Q: A tyrosine on one of the target's strands sits among oily side chains, right where an antibody loop comes to rest. The target is a DUF4854 domain-containing protein from Lachnospiraceae, and the binder is an antibody Fv.

Target sequence: MEDFVNSDIMQQQLETQLASLEGSGIALNLTAEDNKLIYNFTIEDADLSAALAADPSTLESSLQSQASTFESVASSLKAAVEVENPVVVVRYLDNTGAEIVAQEFAG

Starting binder: VH: QVQLVQSGSELKKPGASVKVSCKASGYTFTDYDMHWVRQAPGQGLEWMGWIDTDTGEPTYADDFKGRFVFSLDTSVSTAYLQISSLKAEDTAVYYCARDSYNKNSLDYWGQGTLVTVSS VL: DIVMTQSPLSLPVTPGEPASISCKSSQSRFAGIADLALLAWYLQKPGQSPQLLIYWGFKRFSGVPDRFSGSGSGTDFTLKISRVEAEDVGVYYCKQKRGLWAFGQGTKLEIK

Structure prediction before any mutation:
Amino acid sequence: MEDFVNSDIMQQQLETQLASLEGSGIALNLTAEDNKLIYNFTIEDADLSAALAADPSTLESSLQSQASTFESVASSLKAAVEVENPVVVVRYLDNTGAEIVAQEFAG
Amino acid sequence: QVQLVQSGSELKKPGASVKVSCKASGYTFTDYDMHWVRQAPGQGLEWMGWIDTDTGEPTYADDFKGRFVFSLDTSVSTAYLQISSLKAEDTAVYYCARDSYNKNSLDYWGQGTLVTVSS
Amino acid sequence: DIVMTQSPLSLPVTPGEPASISCKSSQSRFAGIADLALLAWYLQKPGQSPQLLIYWGFKRFSGVPDRFSGSGSGTDFTLKISRVEAEDVGVYYCKQKRGLWAFGQGTKLEIK
């Protein structure tokens, strides 16, 4: 998984995604752990982080609205990596790096 | 208590100039940028641009490049809108509005200044 | 160049009934929460200056009653009033913070 995250194809995709987020106050970092490709979204503003953590339903709704996107990534992983049963995890982190919500997506 | 108090209404002839003031109180003036918004009679809100209250650097919407000038006097916590070569279509209410620091919004508004341009 | 489009433009409502106002943007970002966080709603009551109602697309500004709520993601945003009161009359504007700070056209809420 780690080699795939560092691949030229994945890094080019990441560049496009980062460009679309520029100036929004939401940062993205991809990590790998065992069979998981992890999208780490960080809420950079402390007050917005507190508001979203106080009522996570807004982030949960946002994750649900993008489910097909991350399911497609998970489906593509099956052909791209050698690990068994690869999945995508999407995490929203507050401004300190603490997890607000997370969801797993399978192909 | 945050307040934005604007100068009074103006009646002008075409070709004249007007300077609208917006005096801020209840906060540190240079910590929040200032926007200007126009509303012609019976119309919606139209964003004109903003001024960085720390640097004094203005940014204008395309339709407001030219005759419209934003300025500041930070010693009296005041923003200004100057309109030169006034035209009849400049007749509107002009609002100042404070840029929220991290709320991505215009959180406090002045009461508006009516500028009427009539022959 | 972001265009904000509101619907409906005119909204007659019976007091005590719910109301819903739609705002759509012409573009979205990779994370829909980024688009929502840039959105605000304003109310201009008759004869008054505009006032902030909702920021970050979902958070009520100080003094705004809890019958107002905001939601959305990506390009689609909604302001809801659970029970309309006579004091809610006015024109509602959405606006997203982008490089050009464009307002929607407004939705005039009226009591019928």

How do they meet?

A: Every structure and binding outcome here is a computed prediction, with nothing measured. Numbering is sequential along each chain; binder residues carry HC or LC for heavy or light chain, and the rest are the target's.

That tyrosine, Y92, joins I26, L52 and L59 around LC I33 in CDR-L1. Nearby, LC F30 lies against Q17, L28, Y39, F41 and F70. CDR-L2 covers the helix bearing L48, while HC N102 in CDR-H3 hydrogen-bonds to D45 and D47.

Q: Does HC N104H give better affinity than the starting sequence has?

A: Yes, predicted affinity is better. The CDR-H3 asparagine has no stable partner, whereas histidine just reaches target G23 and S24. HC N102 loses its hydrogen bond to D47, so the contacts hardly explain the gain. This mutant becomes the parent sequence, the best so far and the basis for further changes.

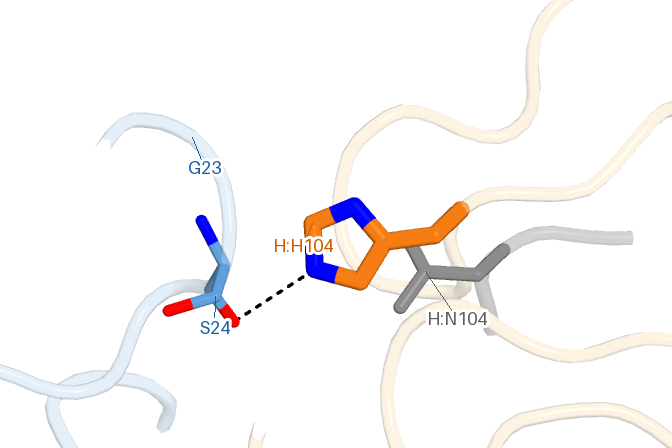
HC N104H beside target G23 and S24, with the old side chain gray, the new one orange and target residues blue. In every panel, a dashed line is a polar contact in that particular model; a bond that most other predictions lack is treated as absent in the text.

Q: HC D99E: keep or toss, binding-wise?

A: Either; modelled binding is about the same. Neither acid at this CDR-H3 position holds on to the target, although HC H104 settles against S24. The parent sequence stays as it is.

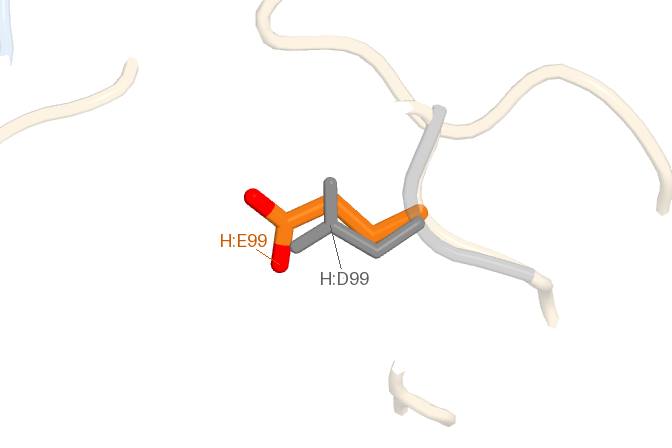
HC D99E, with no target residue near enough to draw.

Q: Is HC H104F a good or bad idea for binding?

A: A bad idea; predicted binding drops. Phenylalanine rests on target S24, which histidine only grazes. New hydrogen bonds form elsewhere, but LC F30 loses L28 and its backbone bond to Q66, and LC A31 leaves F41. Those CDR-L1 losses may outweigh the gains.

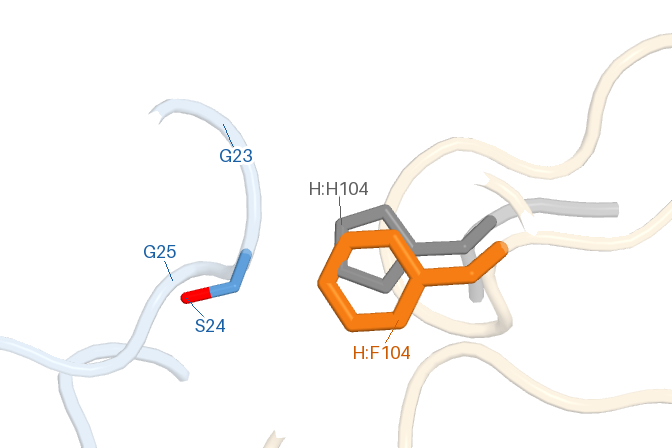
HC H104F with target G23, S24 and G25.

Q: Should I expect LC L38I to boost binding?

A: No, expect a decline. Both isomers lean on target S24 from CDR-L1, and LC R29 gains contact there too, so no lost interaction accounts for it. Branching nearer the backbone may fit this spot poorly.

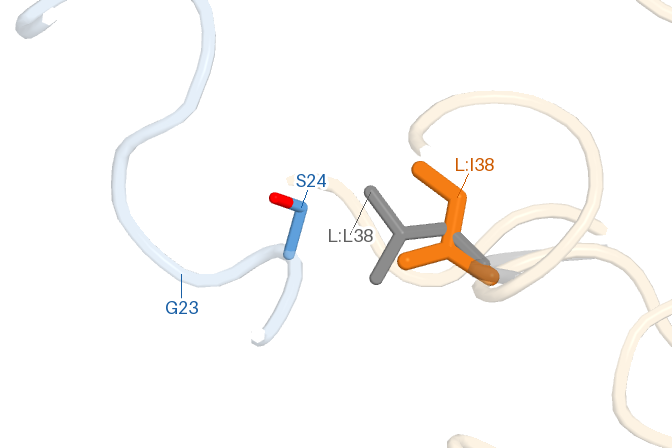
LC L38I with target G23 and S24.

Q: True or false: relative to the parent sequence, LC A37I would favor binding.

A: True, as predicted. Alanine in this part of CDR-L1 only brushes target S24 and L48, while isoleucine nestles against I26 and L48. Bridging those hydrophobic side chains plausibly compensates for LC I33 leaving L52 and LC A34 leaving I26. The change joins the parent sequence.

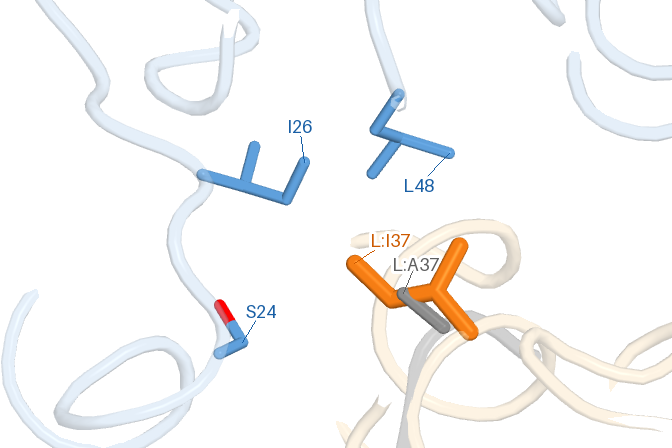
LC A37I with target S24, I26 and L48.

Q: Does LC A31N improve on the parent sequence's affinity?

A: No, computed affinity is poorer. Asparagine keeps alanine's contact with target F41 and adds a hydrogen bond to Y92. However, LC I33 trades its backbone bond to S62 for packing on T58 and S62, LC F30 loses L28, and LC W56 loses A51. A larger, polar residue here seems to unsettle its neighbors.

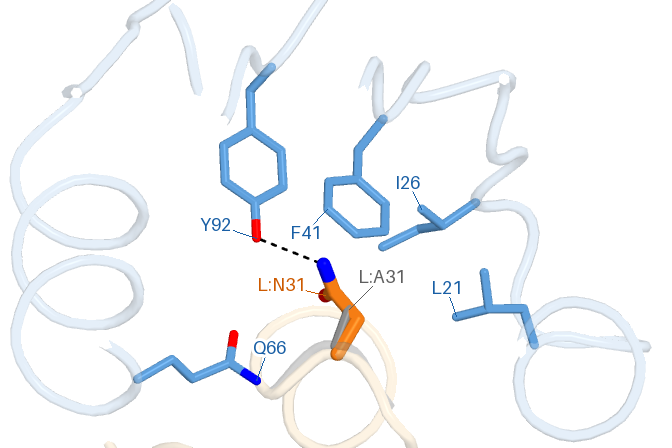
LC A31N with target residues including F41, Q66 and Y92.

Q: Keep or toss LC L38Y?

A: Toss; predicted binding worsens greatly. Where leucine meets only target S24, tyrosine covers G23 and S24 and hydrogen-bonds to their backbone. Those additions don't explain the fall, though the ring may be too bulky beside this target loop.

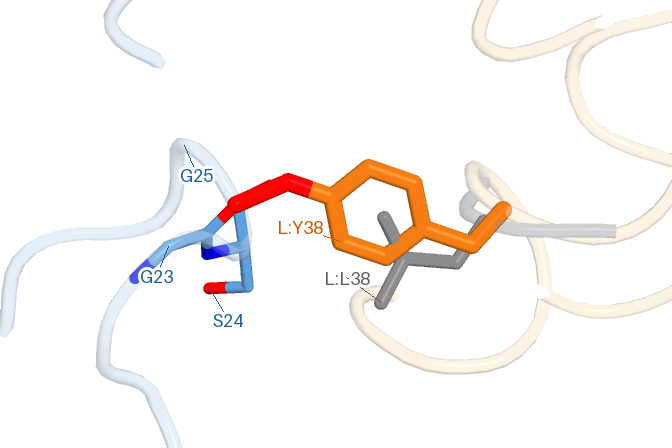
LC L38Y with target G23, S24 and G25.

Q: What about LC I33T, good idea or bad?

A: Bad; modelled binding drops. Threonine retains isoleucine's contacts with target I26, L59 and Y92 and adds hydrogen bonds to S62 and Y92. These probably fail to repay the cost of losing nonpolar surface and taking a hydroxyl out of water.

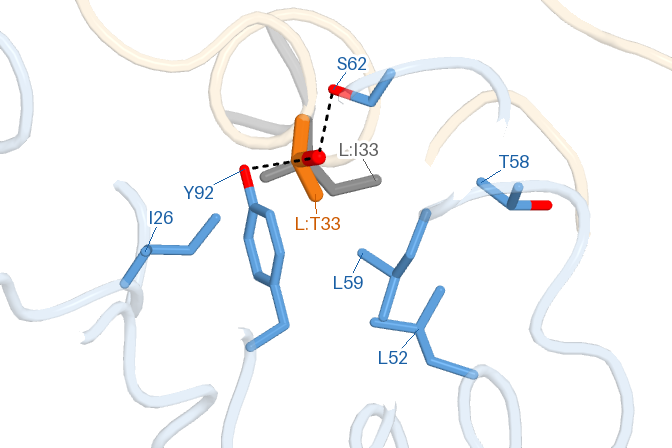
LC I33T with target residues including I26, L59, S62 and Y92.

Q: Should I expect a boost from LC I37M?

A: No, expect a steep decline. Isoleucine spans target I26 and L48, but methionine holds only L48. LC W56 also loses A51, while LC I33 gains packing on S62. The flexible, unbranched chain appears to make a poor bridge.

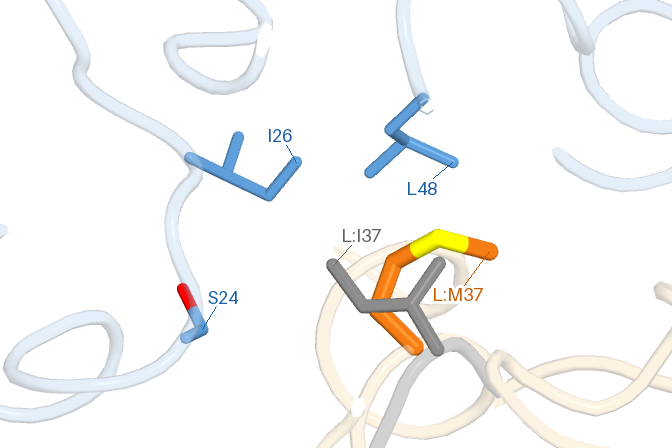
LC I37M with target S24, I26 and L48.

Q: True or false: LC I33P would favor binding.

A: False; it is predicted to disfavor binding strongly. Proline still meets target L59 and Y92 but gives up I26, and it has no backbone NH to donate to S62. LC F30 loses L28 and its backbone bond to S20, and LC G32 its bond to Q66, suggesting a distorted loop.

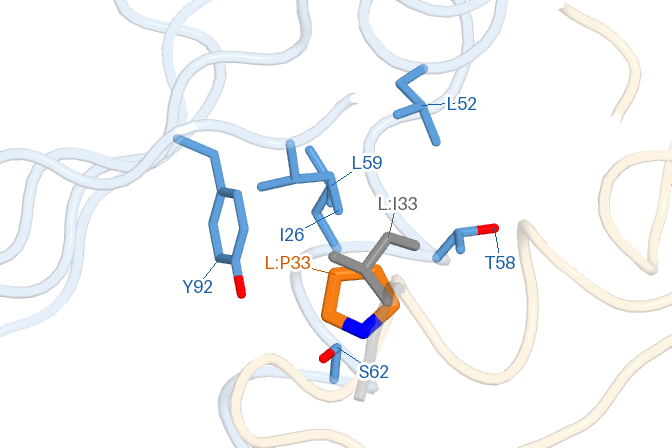
LC I33P with target residues including I26, L59, S62 and Y92.

Q: Does LC I33W give better affinity than the parent sequence?

A: No, far poorer predicted affinity. Tryptophan keeps isoleucine's packing partners, adds target I43, L52 and S62, and hydrogen-bonds to Y92. Yet the backbone bond to S62 goes, and LC F30 loses L28 and its bonds to S20 and Q66. The large ring likely levers the loop out of position.

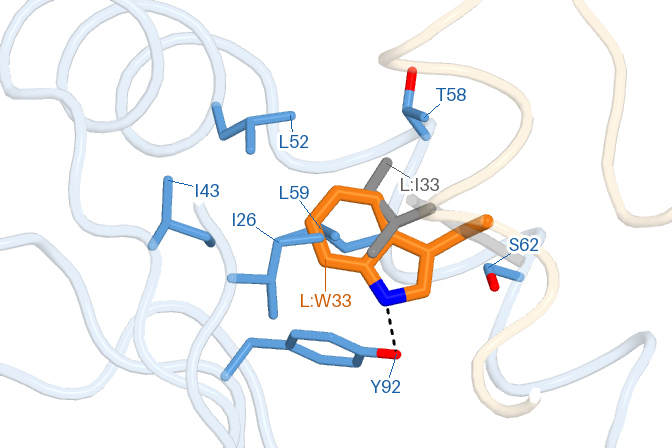
LC I33W with target residues including I43, L52, S62 and Y92.

Q: LC R98I: keep or toss?

A: Either; computed binding is essentially unaffected. Neither side chain at this CDR-L3 position engages the target consistently, and the parent sequence retains arginine.

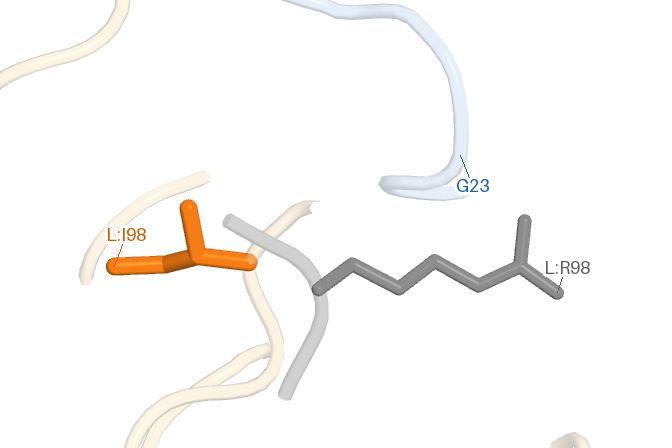
LC R98I with target G23.

Q: Is LC A34F a good or bad idea?

A: Bad; predicted binding falls sharply. Alanine skims target L21, S24 and I26, whereas phenylalanine presses on L21 and S24. LC R29 stops packing on S20, LC F30 loses its backbone bond there, and HC N102 loses its bond to D45. There seems to be too little room for a ring.

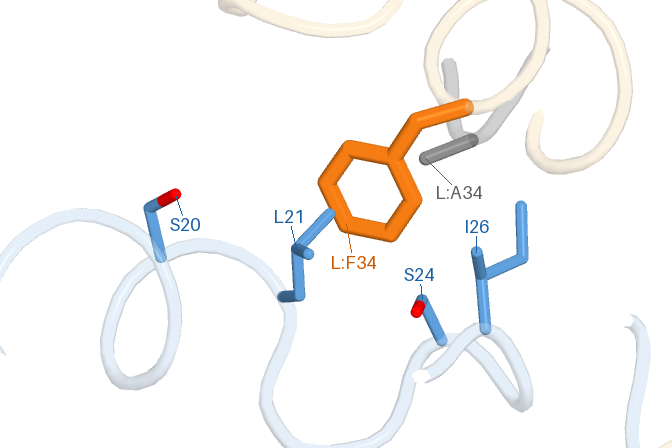
LC A34F with target S20, L21, S24 and I26.

Q: Should I expect LC I33Y to strengthen binding?

A: No, expect a decline. Tyrosine preserves isoleucine's contacts, extends to target I43, L52 and T58, and hydrogen-bonds to T58. In CDR-L2, though, LC W56 and LC F58 both lose A51, and LC F58 loses L52. The ring may gain its space at that loop's expense.

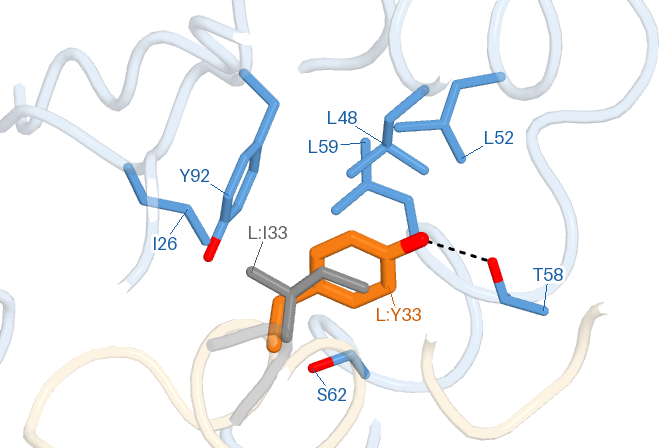
LC I33Y with target residues including L52, T58, L59 and Y92.

Q: True or false: LC L38N would favor binding over the parent sequence.

A: True, by prediction. Leucine's packing on target S24 gives way to a hydrogen bond with that residue's backbone. LC R29 gains contact with S24, LC A34 with I26 and LC I37 with G25, although CDR-L2 lets go of A51. Since tyrosine also bonds to this backbone, asparagine's advantage is probably doing so compactly. The change enters the parent sequence.

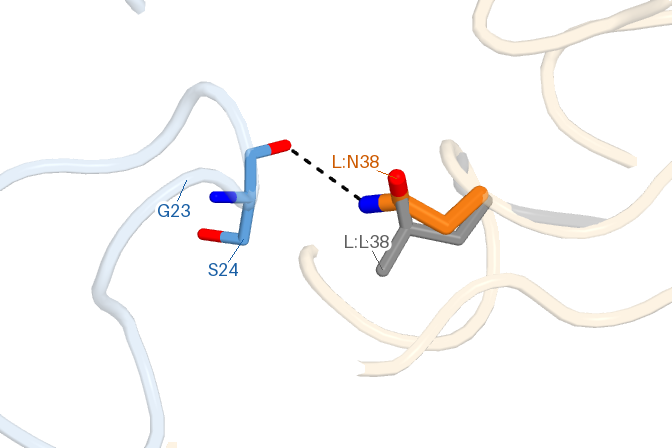
LC L38N with target G23 and S24.

Q: Does LC I33L give better affinity?

A: No, predicted affinity is about equal. Leucine keeps target I26, L59 and Y92 and adds I43, but lacks the backbone bond to S62. Similar size and hydrophobicity appear to suffice. The parent sequence keeps isoleucine.

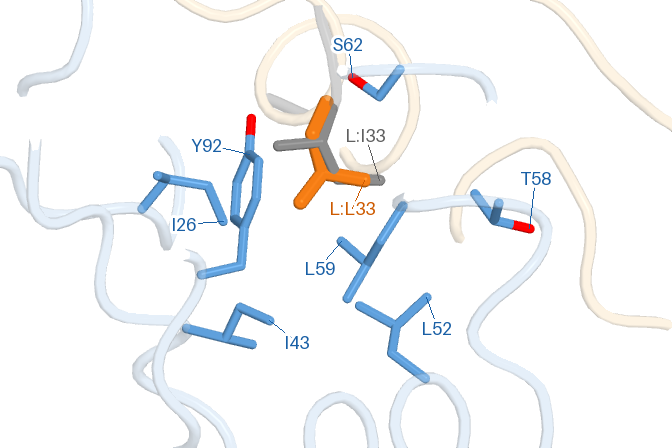
LC I33L with target residues including I26, I43, L59 and Y92.

Q: Which design comes out best overall?

A: The one with HC N104H and LC A37I/L38N. It is predicted to bind far better than the start, with a confidently modelled interface in which HC H104 and LC N38 both hydrogen-bond to the backbone of target S24.

Final binder: VH: QVQLVQSGSELKKPGASVKVSCKASGYTFTDYDMHWVRQAPGQGLEWMGWIDTDTGEPTYADDFKGRFVFSLDTSVSTAYLQISSLKAEDTAVYYCARDSYNKHSLDYWGQGTLVTVSS VL: DIVMTQSPLSLPVTPGEPASISCKSSQSRFAGIADLINLAWYLQKPGQSPQLLIYWGFKRFSGVPDRFSGSGSGTDFTLKISRVEAEDVGVYYCKQKRGLWAFGQGTKLEIK

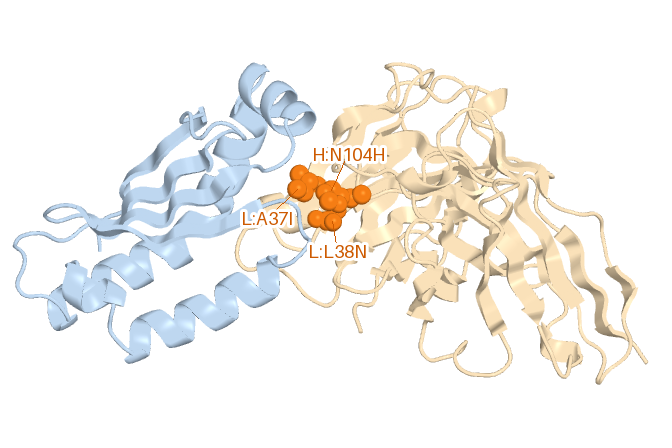
The whole final complex, with the target pale blue, the binder pale orange and side chains that differ from the start as orange spheres.

Q: So what does this target want from a binder?

A: The predictions favor an interface carried by CDR-L1. LC 33 suits a medium aliphatic side chain, isoleucine or leucine, against target I26, L59 and Y92, and LC 37 suits isoleucine between I26 and L48. Beside the target loop at S24, they favor modestly sized polar residues: asparagine at LC 38 and histidine at HC 104. LC R29, LC F30, LC W56, LC F58 and HC N102 also make contact, though no mutant tests alternatives to them.

The predictions also favor leaving alanine at LC 31 and LC 34, and avoiding aromatic rings, proline or threonine at LC 33, methionine at LC 37, isoleucine or tyrosine at LC 38, and phenylalanine at HC 104. Extra contacts at one position often cost its neighbors theirs, so the fit of the whole loop appears to matter most.